# Tuning a minibinder against dual specificity phosphatase 28

The binder covers a patch of helices and loops on dual specificity phosphatase 28 from Clupeocephala, where leucines, alanines and prolines lie alongside charged and polar side chains. It is a 72-residue minibinder that meets this surface with four strands.

Target sequence: MQPLSQVTNSLAISNARAACSPDLLQREAVTLCINVTRRQPFPDAPVTVARVAVSDRPEDDLYSHLDACADAIHAEALKGGRSLVYCKNGRSRSAAVCVAYLMKHQQMALADALKKVKAARPVIAPNPGFLAQLQRYEDELRTRRDSQPSQTSSSSPNPENPPLTIR

Starting binder: MEIRVQFDLFPAGRNVWIAVELIEGEQSATVYFRVPVENYNADGLRKVARKLERAIERFRREGNFIEFITIQ

Here is the predicted structure of the unmutated complex.
């Protein structure tokens, strides 16, 4: 079983098996779990959970969830919490969400954000459809910054994206 | 060495994306090729093959890496 991989001080990535270990979540002080799967279970632990129901297929729509996920991770960090993003294998879906957060809230280019997640978790390899969607997200973020010359980041959710359901 | 290849043939934009993962034991490298649709032809794929050969040699020397390559 691979442990939690630390992407930032407040963000980790893993597979579903590690995410469903209550002792590991307690030890790592995880407060929010973002489950980027259709069917993998939530941990049986006292943590806030959210599901992003996507399959690891190039044609699946991850893009419409990226902005809300990035903001949820950022908001949790601001509250002093720690987020865990997971999917079945911790290689594609969860990696793409972590990259989106780094791009939006740490203002990293796509290539640099991918390198940071790969350094934390060497097994990641988002599928190429998700890479195309992340490039689209990078372009969208750049467009927002060009419209806001007094700021270097977007602060508003995209209203056309579905909200992240928290429970 | 295991080589895994995935294509995105349903582009939202003007590119075909090809992900090639090279795996040996606990090490892996991934090369993402962005191929503009106008270069998605025999010449463009030949360039992909040449760059992939270089990536395989790099993988044998360095182990883990990730790389983006746009096919001009």
């Amino acid at each position: 079983m691979q442990p939690l991989s630390q992407v930032t001080n407040s963000l980790a990535i893993s597979n579903a098996r590690a995410a469903c270990s209550p002792d590991l979540l307690q030890r790592e002080a995880v407060t929010l779990c973002i489950n980027v799967t259709r069917r993998q279970p939530f941990p049986d632990a006292p943590v806030t959970v959210a599901r992003v129901a996507v399959s690891d297929r190039p044609e699946d729509d991850l893009y419409s969830h990226l902005d809300a996920c990035a903001d949820a991770i950022h908001a949790e960090a601001l509250k002093g919490g720690r987020s865990l993003v997971y999917c079945k294998n911790g290689r594609s879906r969860s990696a793409a969400v972590c990259v989106a957060y780094l791009m939006k809230h740490q203002q990293m280019a796509l290539a640099d954000a991918l390198k940071k997640v790969k350094a934390a978790r060497p097994v990641i390899a988002p599928n190429p459809g998700f890479l195309a969607q992340l490039q689209r997200y990078e372009d969208e973020l750049r467009t927002r910054r060009d419209s806001q010359p007094s700021q270097t980041s977007s602060s508003s959710p995209n209203p056309e994206n579905p909200p992240l359901t928290i429970r | 060495m295991e080589i895994r290849v995935q294509f995105d043939l349903f582009p939202a934009g003007r590119n075909v994306w090809i992900a090639v993962e090279l795996i040996e034991g606990e090490q892996s490298a991934t090369v993402y090729f962005r191929v503009p649709v106008e270069n998605y032809n025999a010449d463009g794929l030949r360039k992909v093959a040449r760059k992939l050969e270089r990536a395989i040699e790099r993988f044998r020397r360095e182990g883990n890496f990730i790389e983006f390559i746009t096919i001009q």

All structures and binding effects here are model predictions, not experimental findings. Each mutant is built on and compared with the current lead, the best design so far. Mutations are always in the binder.

## 1. Tyr32Ile

What does Tyr32Ile do to affinity for the target?

Result: It lowers predicted affinity, so the starting design stays. On strand 3, Tyr32 rests against target Pro126 and Leu131 and hydrogen-bonds to the Pro126 backbone. The mutant cannot be placed reliably, perhaps because a branched chain substitutes poorly for a flat ring.

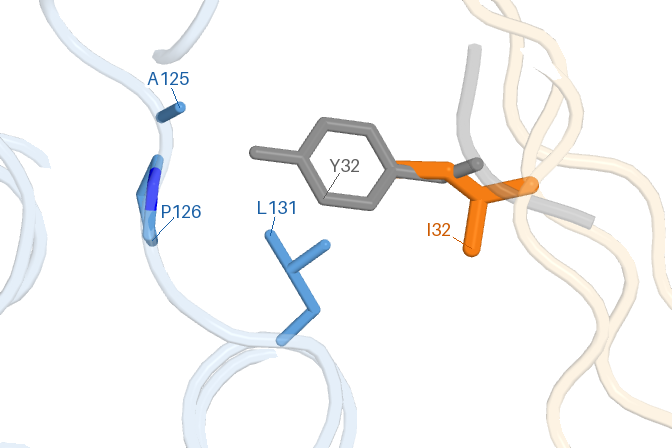
Tyr32Ile is shown with the old side chain gray, the new one orange, and target Ala125, Pro126 and Leu131 blue. These views use one predicted model apiece and draw its polar contacts as dashes; only those that persist from model to model count as bonds in the text.

## 2. Gln6Leu

Does Gln6Leu favour or disfavour binding?

Result: It is predicted to disfavour binding and is dropped. Gln6, on strand 1, lies against target Pro128. Leucine might seem a natural partner for proline, but its modelled complex is too uncertain to explain the loss.

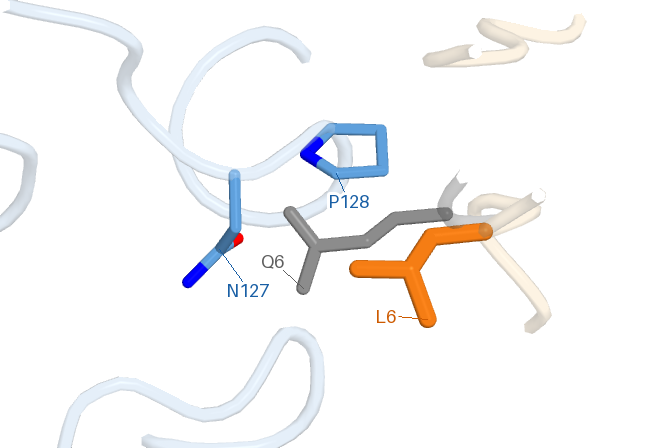
Gln6Leu is shown beside target Asn127 and Pro128.

## 3. Ile18His

Is Ile18His tolerated without loss of affinity?

Result: No, predicted affinity falls, and isoleucine stays. Ile18, on strand 2, only grazes target Pro128, and the mutant has no dependable binding position. The more polar histidine may disturb the binder's own fold.

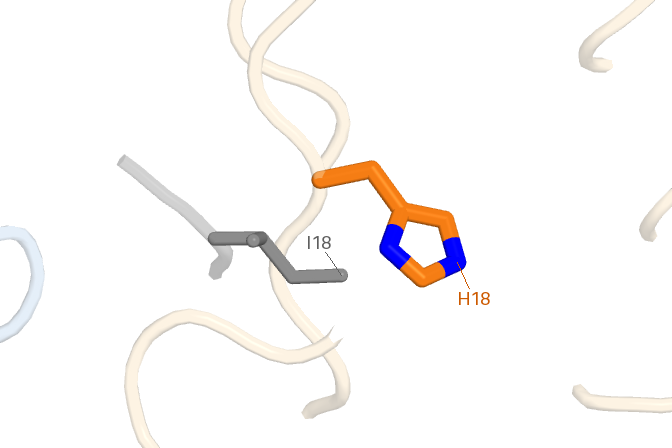
Ile18His is shown with no target residue close enough to draw.

## 4. Asp8Ala

Does Asp8Ala strengthen binding?

Result: Yes, modelled binding strengthens, and this mutant becomes the current lead. Asp8, on strand 1, touches target Pro58, Pro128 and Gly129, while alanine keeps only Pro128. The gain plausibly comes from removing a charge from a nonpolar spot, where it sheds water without finding a partner.

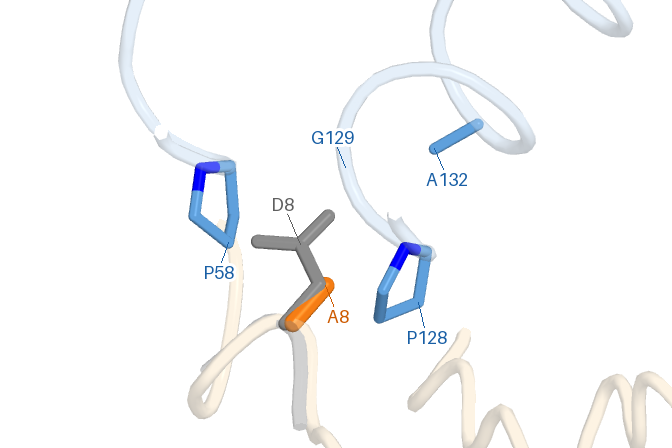
Asp8Ala is shown with target Pro58, Pro128, Gly129 and Ala132.

## 5. Thr30Val

Does the binder bind better with Thr30Val?

Result: Yes, far better in the prediction, and the mutation is kept. Thr30, on strand 3, merely brushes target Ile124 and Ala125. Valine settles onto Ala125, as does binder Glu21. Replacing a hydroxyl with a methyl preserves the branched shape and probably suits this nonpolar contact.

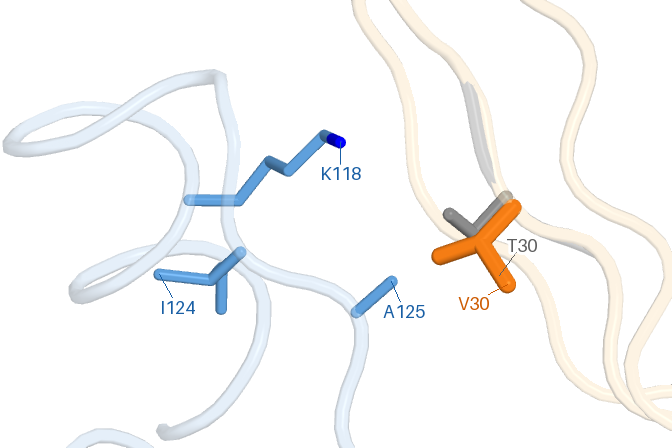
Thr30Val is shown with target Lys118, Ile124 and Ala125.

## 6. Leu9Phe + Ile66Thr + Phe68Tyr

Does Leu9Phe + Ile66Thr + Phe68Tyr hurt binding?

Result: Yes, predicted binding suffers greatly, and the set is discarded. Position 9, on strand 1, has no lasting target contact either way. On strand 4, Thr66 keeps isoleucine's contacts with target Leu114 and Lys115 but loses Lys118. Phe68 has no stable contact in the current lead, whereas Tyr68 meets target Leu110 and Leu131 and hydrogen-bonds to Gln135. Binder Glu21 leaves target Ala125.

Placing hydroxyls among leucines may be costly, but no single mutation can be blamed.

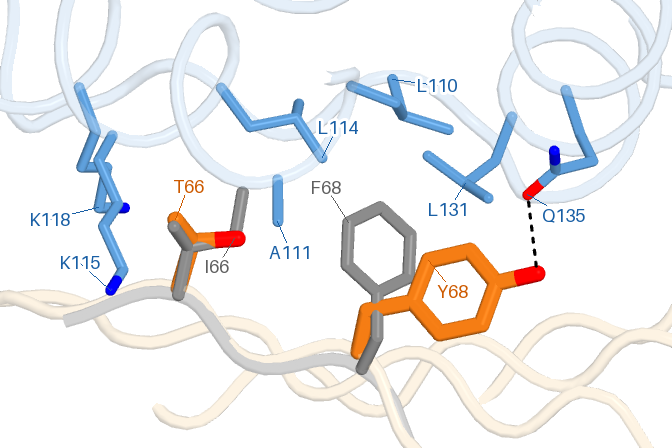
Ile66Thr + Phe68Tyr is shown with target residues including Leu110, Leu114, Lys118 and Gln135.

## 7. Ala8Pro

What does Ala8Pro do to affinity?

Result: It lowers computed affinity, so alanine stays. Both residues touch target Pro128, so contacts do not explain the difference. Proline lacks a backbone NH and may distort strand 1.

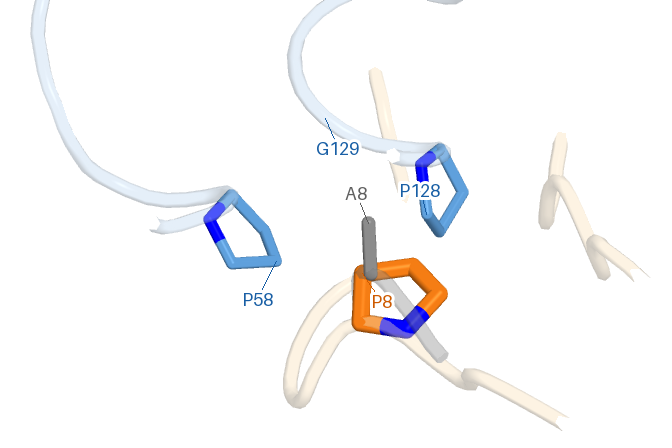
Ala8Pro is shown with target Pro58, Pro128 and Gly129.

## 8. Ala8Gly

Does Ala8Gly favour or disfavour binding?

Result: It disfavours modelled binding and is set aside. Glycine scarcely reaches target Pro128. Binder Phe10 picks up target Gly129 and Ala132, but binder Trp17 loses target Gln135, and binder Ser28 loses its hydrogen bond to the target's Pro122 backbone. Alanine's methyl probably supplies both packing and a steadier strand.

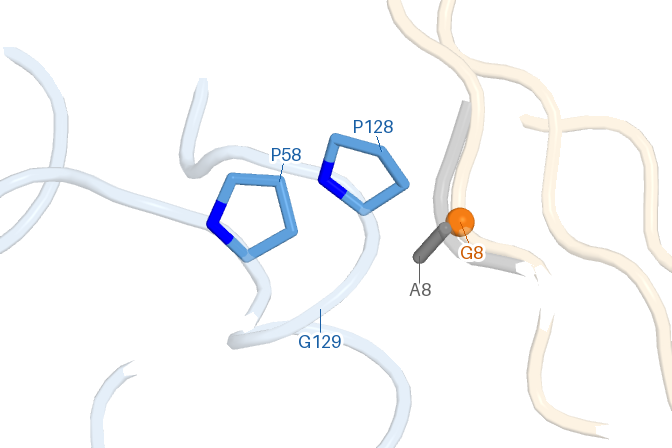
Ala8Gly is shown with target Pro58, Pro128 and Gly129.

## 9. Glu21Asp

Is Glu21Asp tolerated without loss of affinity?

Result: No, affinity is predicted to drop, and glutamate stays. Glu21, on strand 2, forms a salt bridge with target Arg91 and leans on Ala125. Aspartate loses the bridge and hardly reaches Ala125. Binder Trp17, Ser28 and Tyr32 also lose interactions with target Gln135, Pro122 and Pro126, respectively. The shorter side chain may fill this space poorly and unsettle the wider interface.

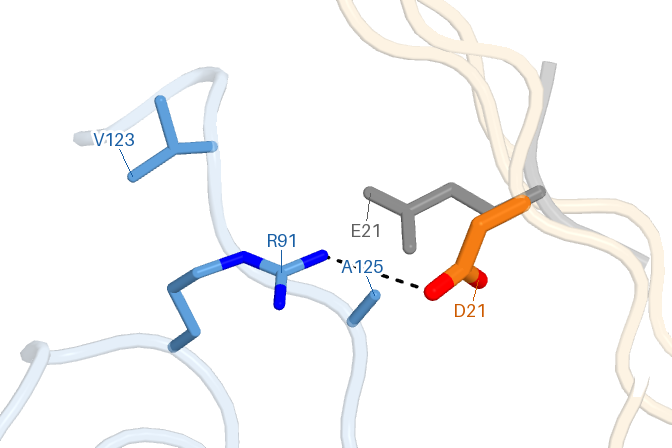
Glu21Asp is shown with target Arg91, Val123 and Ala125.

## 10. Phe68Leu

Does Phe68Leu strengthen binding?

Result: Yes, predicted binding is much stronger, making this the current lead. Where phenylalanine holds no consistent contact, leucine sits against target Leu110, although binder Glu21 slips off target Ala125. A smaller aliphatic side chain seems to fit this helical surface better than a ring.

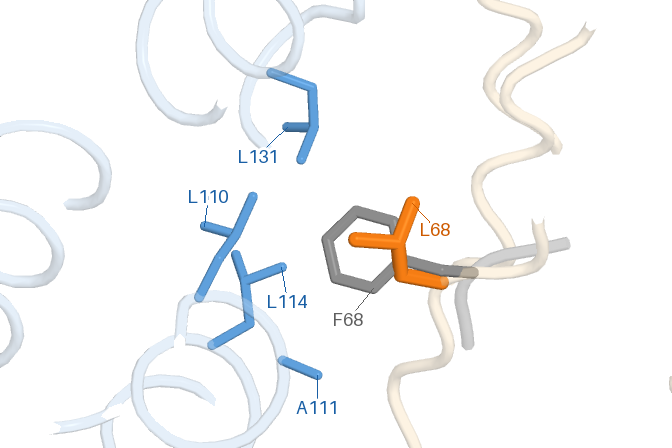
Phe68Leu is shown with target Leu110, Ala111, Leu114 and Leu131.

## 11. Glu21Phe

Does the binder bind better with Glu21Phe?

Result: No, computed binding is about the same, and the current lead stands. Phenylalanine trades the salt bridge with target Arg91 for packing against Ala125. Binder Arg4 no longer sits near the like-charged Arg91. Binder Phe10 gains target Glu59 and Pro128, while binder Gln6 and Trp17 lose Pro128. These changes apparently balance, suggesting that the bridge is replaceable.

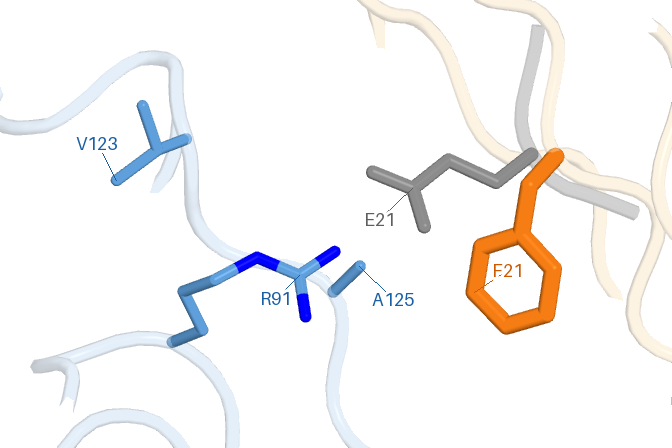
Glu21Phe is shown with target Arg91, Val123 and Ala125.

## 12. Tyr32Trp + Asn64Val + Phe65Glu

Does Tyr32Trp + Asn64Val + Phe65Glu hurt binding?

Result: Yes, it severely hurts predicted binding, and none is kept. Beforehand, Tyr32 engages target Pro126 and Leu131, loop residue Asn64 skims target Lys118 and Pro122, and Phe65 on strand 4 skims Lys118. The mutant gives no trustworthy arrangement. Tryptophan may be too bulky, or the other changes may upset the fold, but their effects cannot be separated.

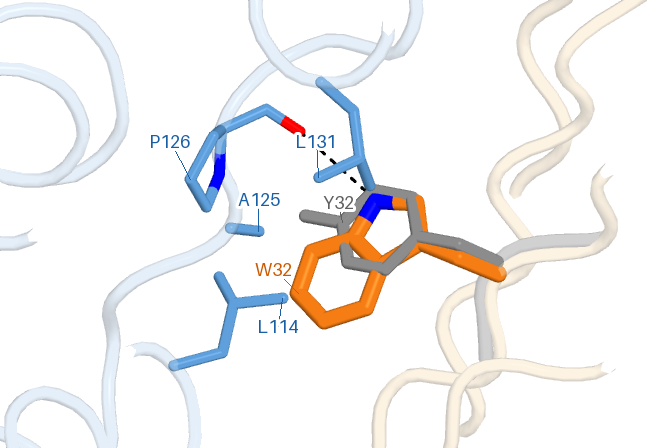
Tyr32Trp is shown with target Leu114, Ala125, Pro126 and Leu131.

## 13. Trp17Leu

What does Trp17Leu do to affinity?

Result: It lowers expected affinity, so tryptophan stays. From strand 2, Trp17 spans target Pro128, Leu131, Ala132 and Gln135, and leucine misses Gln135. Binder Arg34 gains a hydrogen bond to that glutamine, while binder Leu68 loses target Leu110. The broad indole probably covers this surface more fully.

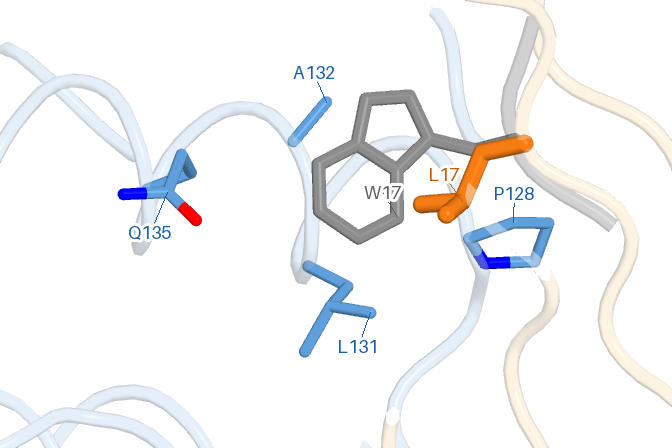
Trp17Leu is shown with target Pro128, Leu131, Ala132 and Gln135.

## 14. Phe7Tyr

Does Phe7Tyr favour or disfavour binding?

Result: It is predicted to do neither and is not adopted. Phe7, on strand 1, grazes target Pro58 and Pro128, and tyrosine grazes only Pro128. The added hydroxyl seems to find no target partner.

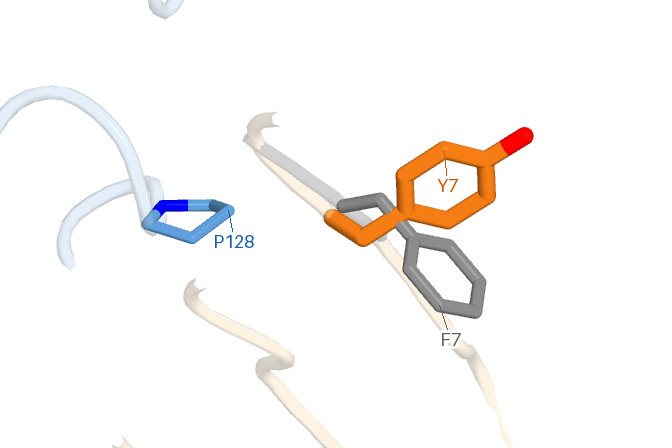
Phe7Tyr is shown beside target Pro128.

## 15. Phe7Val + Phe10Asp + Leu68Ile

Is Phe7Val + Phe10Asp + Leu68Ile tolerated without loss of affinity?

Result: Yes, predicted affinity even improves, and all three enter the current lead. Val7 remains marginal at target Pro128. In a loop, Asp10 brushes target Ala132, whereas Phe10 has no persistent contact. Ile68 keeps target Leu110 and adds Leu114 and Leu131. This wider hydrophobic packing is a plausible cause, but no mutant isolates it.

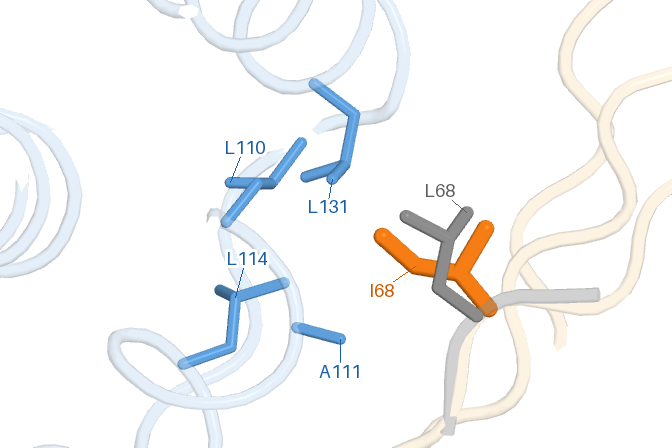
Leu68Ile is shown with target Leu110, Ala111, Leu114 and Leu131.

## 16. Phe65Ala

Does Phe65Ala strengthen binding?

Result: No, modelled binding stays about the same, and phenylalanine remains. Either residue makes only glancing contact with target Lys118, so the ring probably adds little to the interface.

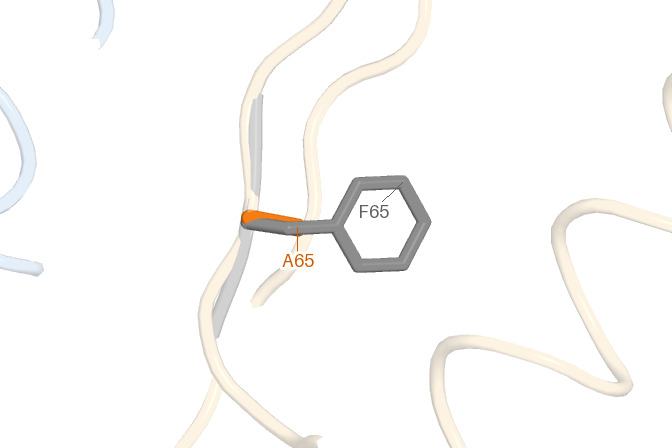
Phe65Ala is shown with no target residue close enough to draw.

## 17. Tyr32Phe

Does Tyr32Phe hurt binding?

Result: No, predicted binding is essentially unchanged, and the current lead is retained. Phenylalanine gives up the hydrogen bond to the target's Pro126 backbone but still covers Pro126 and Leu131, while binder Arg34 gains a hydrogen bond to target Gln135. Taken with Tyr32Ile, this suggests that the ring matters more than its hydroxyl.

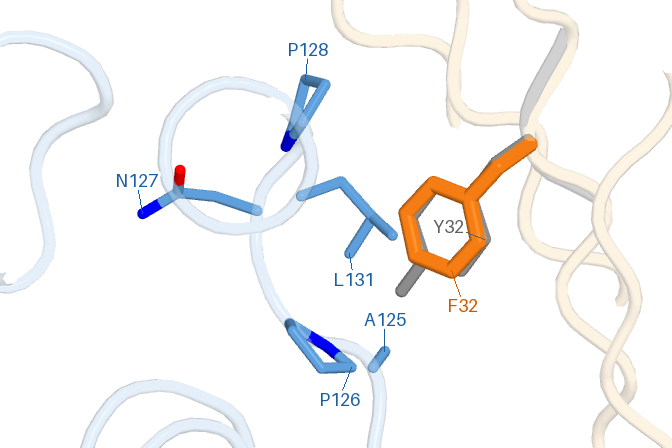
Tyr32Phe is shown with target residues including Pro126, Pro128 and Leu131.

## The resulting design and what the predictions favour

The best design is mutant 15, which differs from the start by Phe7Val + Asp8Ala + Phe10Asp + Thr30Val + Phe68Ile. It is predicted to bind far better than the start, with a confidently modelled interface.

Final binder: MEIRVQVALDPAGRNVWIAVELIEGEQSAVVYFRVPVENYNADGLRKVARKLERAIERFRREGNFIEIITIQ

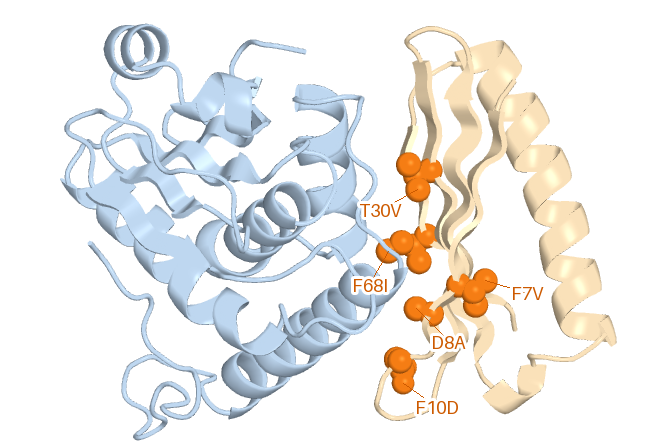
The final complex is shown with the target pale blue, the binder pale orange, and side chains that differ from the start as orange spheres.

Along the target loop from Ala125 to Pro128, the predictions favour closely fitted binder side chains: alanine at 8, valine at 30, and tyrosine or phenylalanine at 32. Against the helices, they favour the broad ring of Trp17 and an aliphatic residue at 68, with Ile66 packing alongside.

Polar binder residues have a place too. Glutamine outperforms leucine at 6, and Ser28, never varied, hydrogen-bonds to target Lys118 and Pro122. Binder position 21 appears to need reach more than charge, accepting glutamate or phenylalanine, while 7 and 65 tolerate some change.

The predictions argue against aspartate, proline or glycine at 8, threonine at 30, isoleucine at 32, histidine at 18, and shortening the side chains at 17 or 21. Overall, they favour nonpolar side chains of the right shape against the target's prolines, alanines and leucines.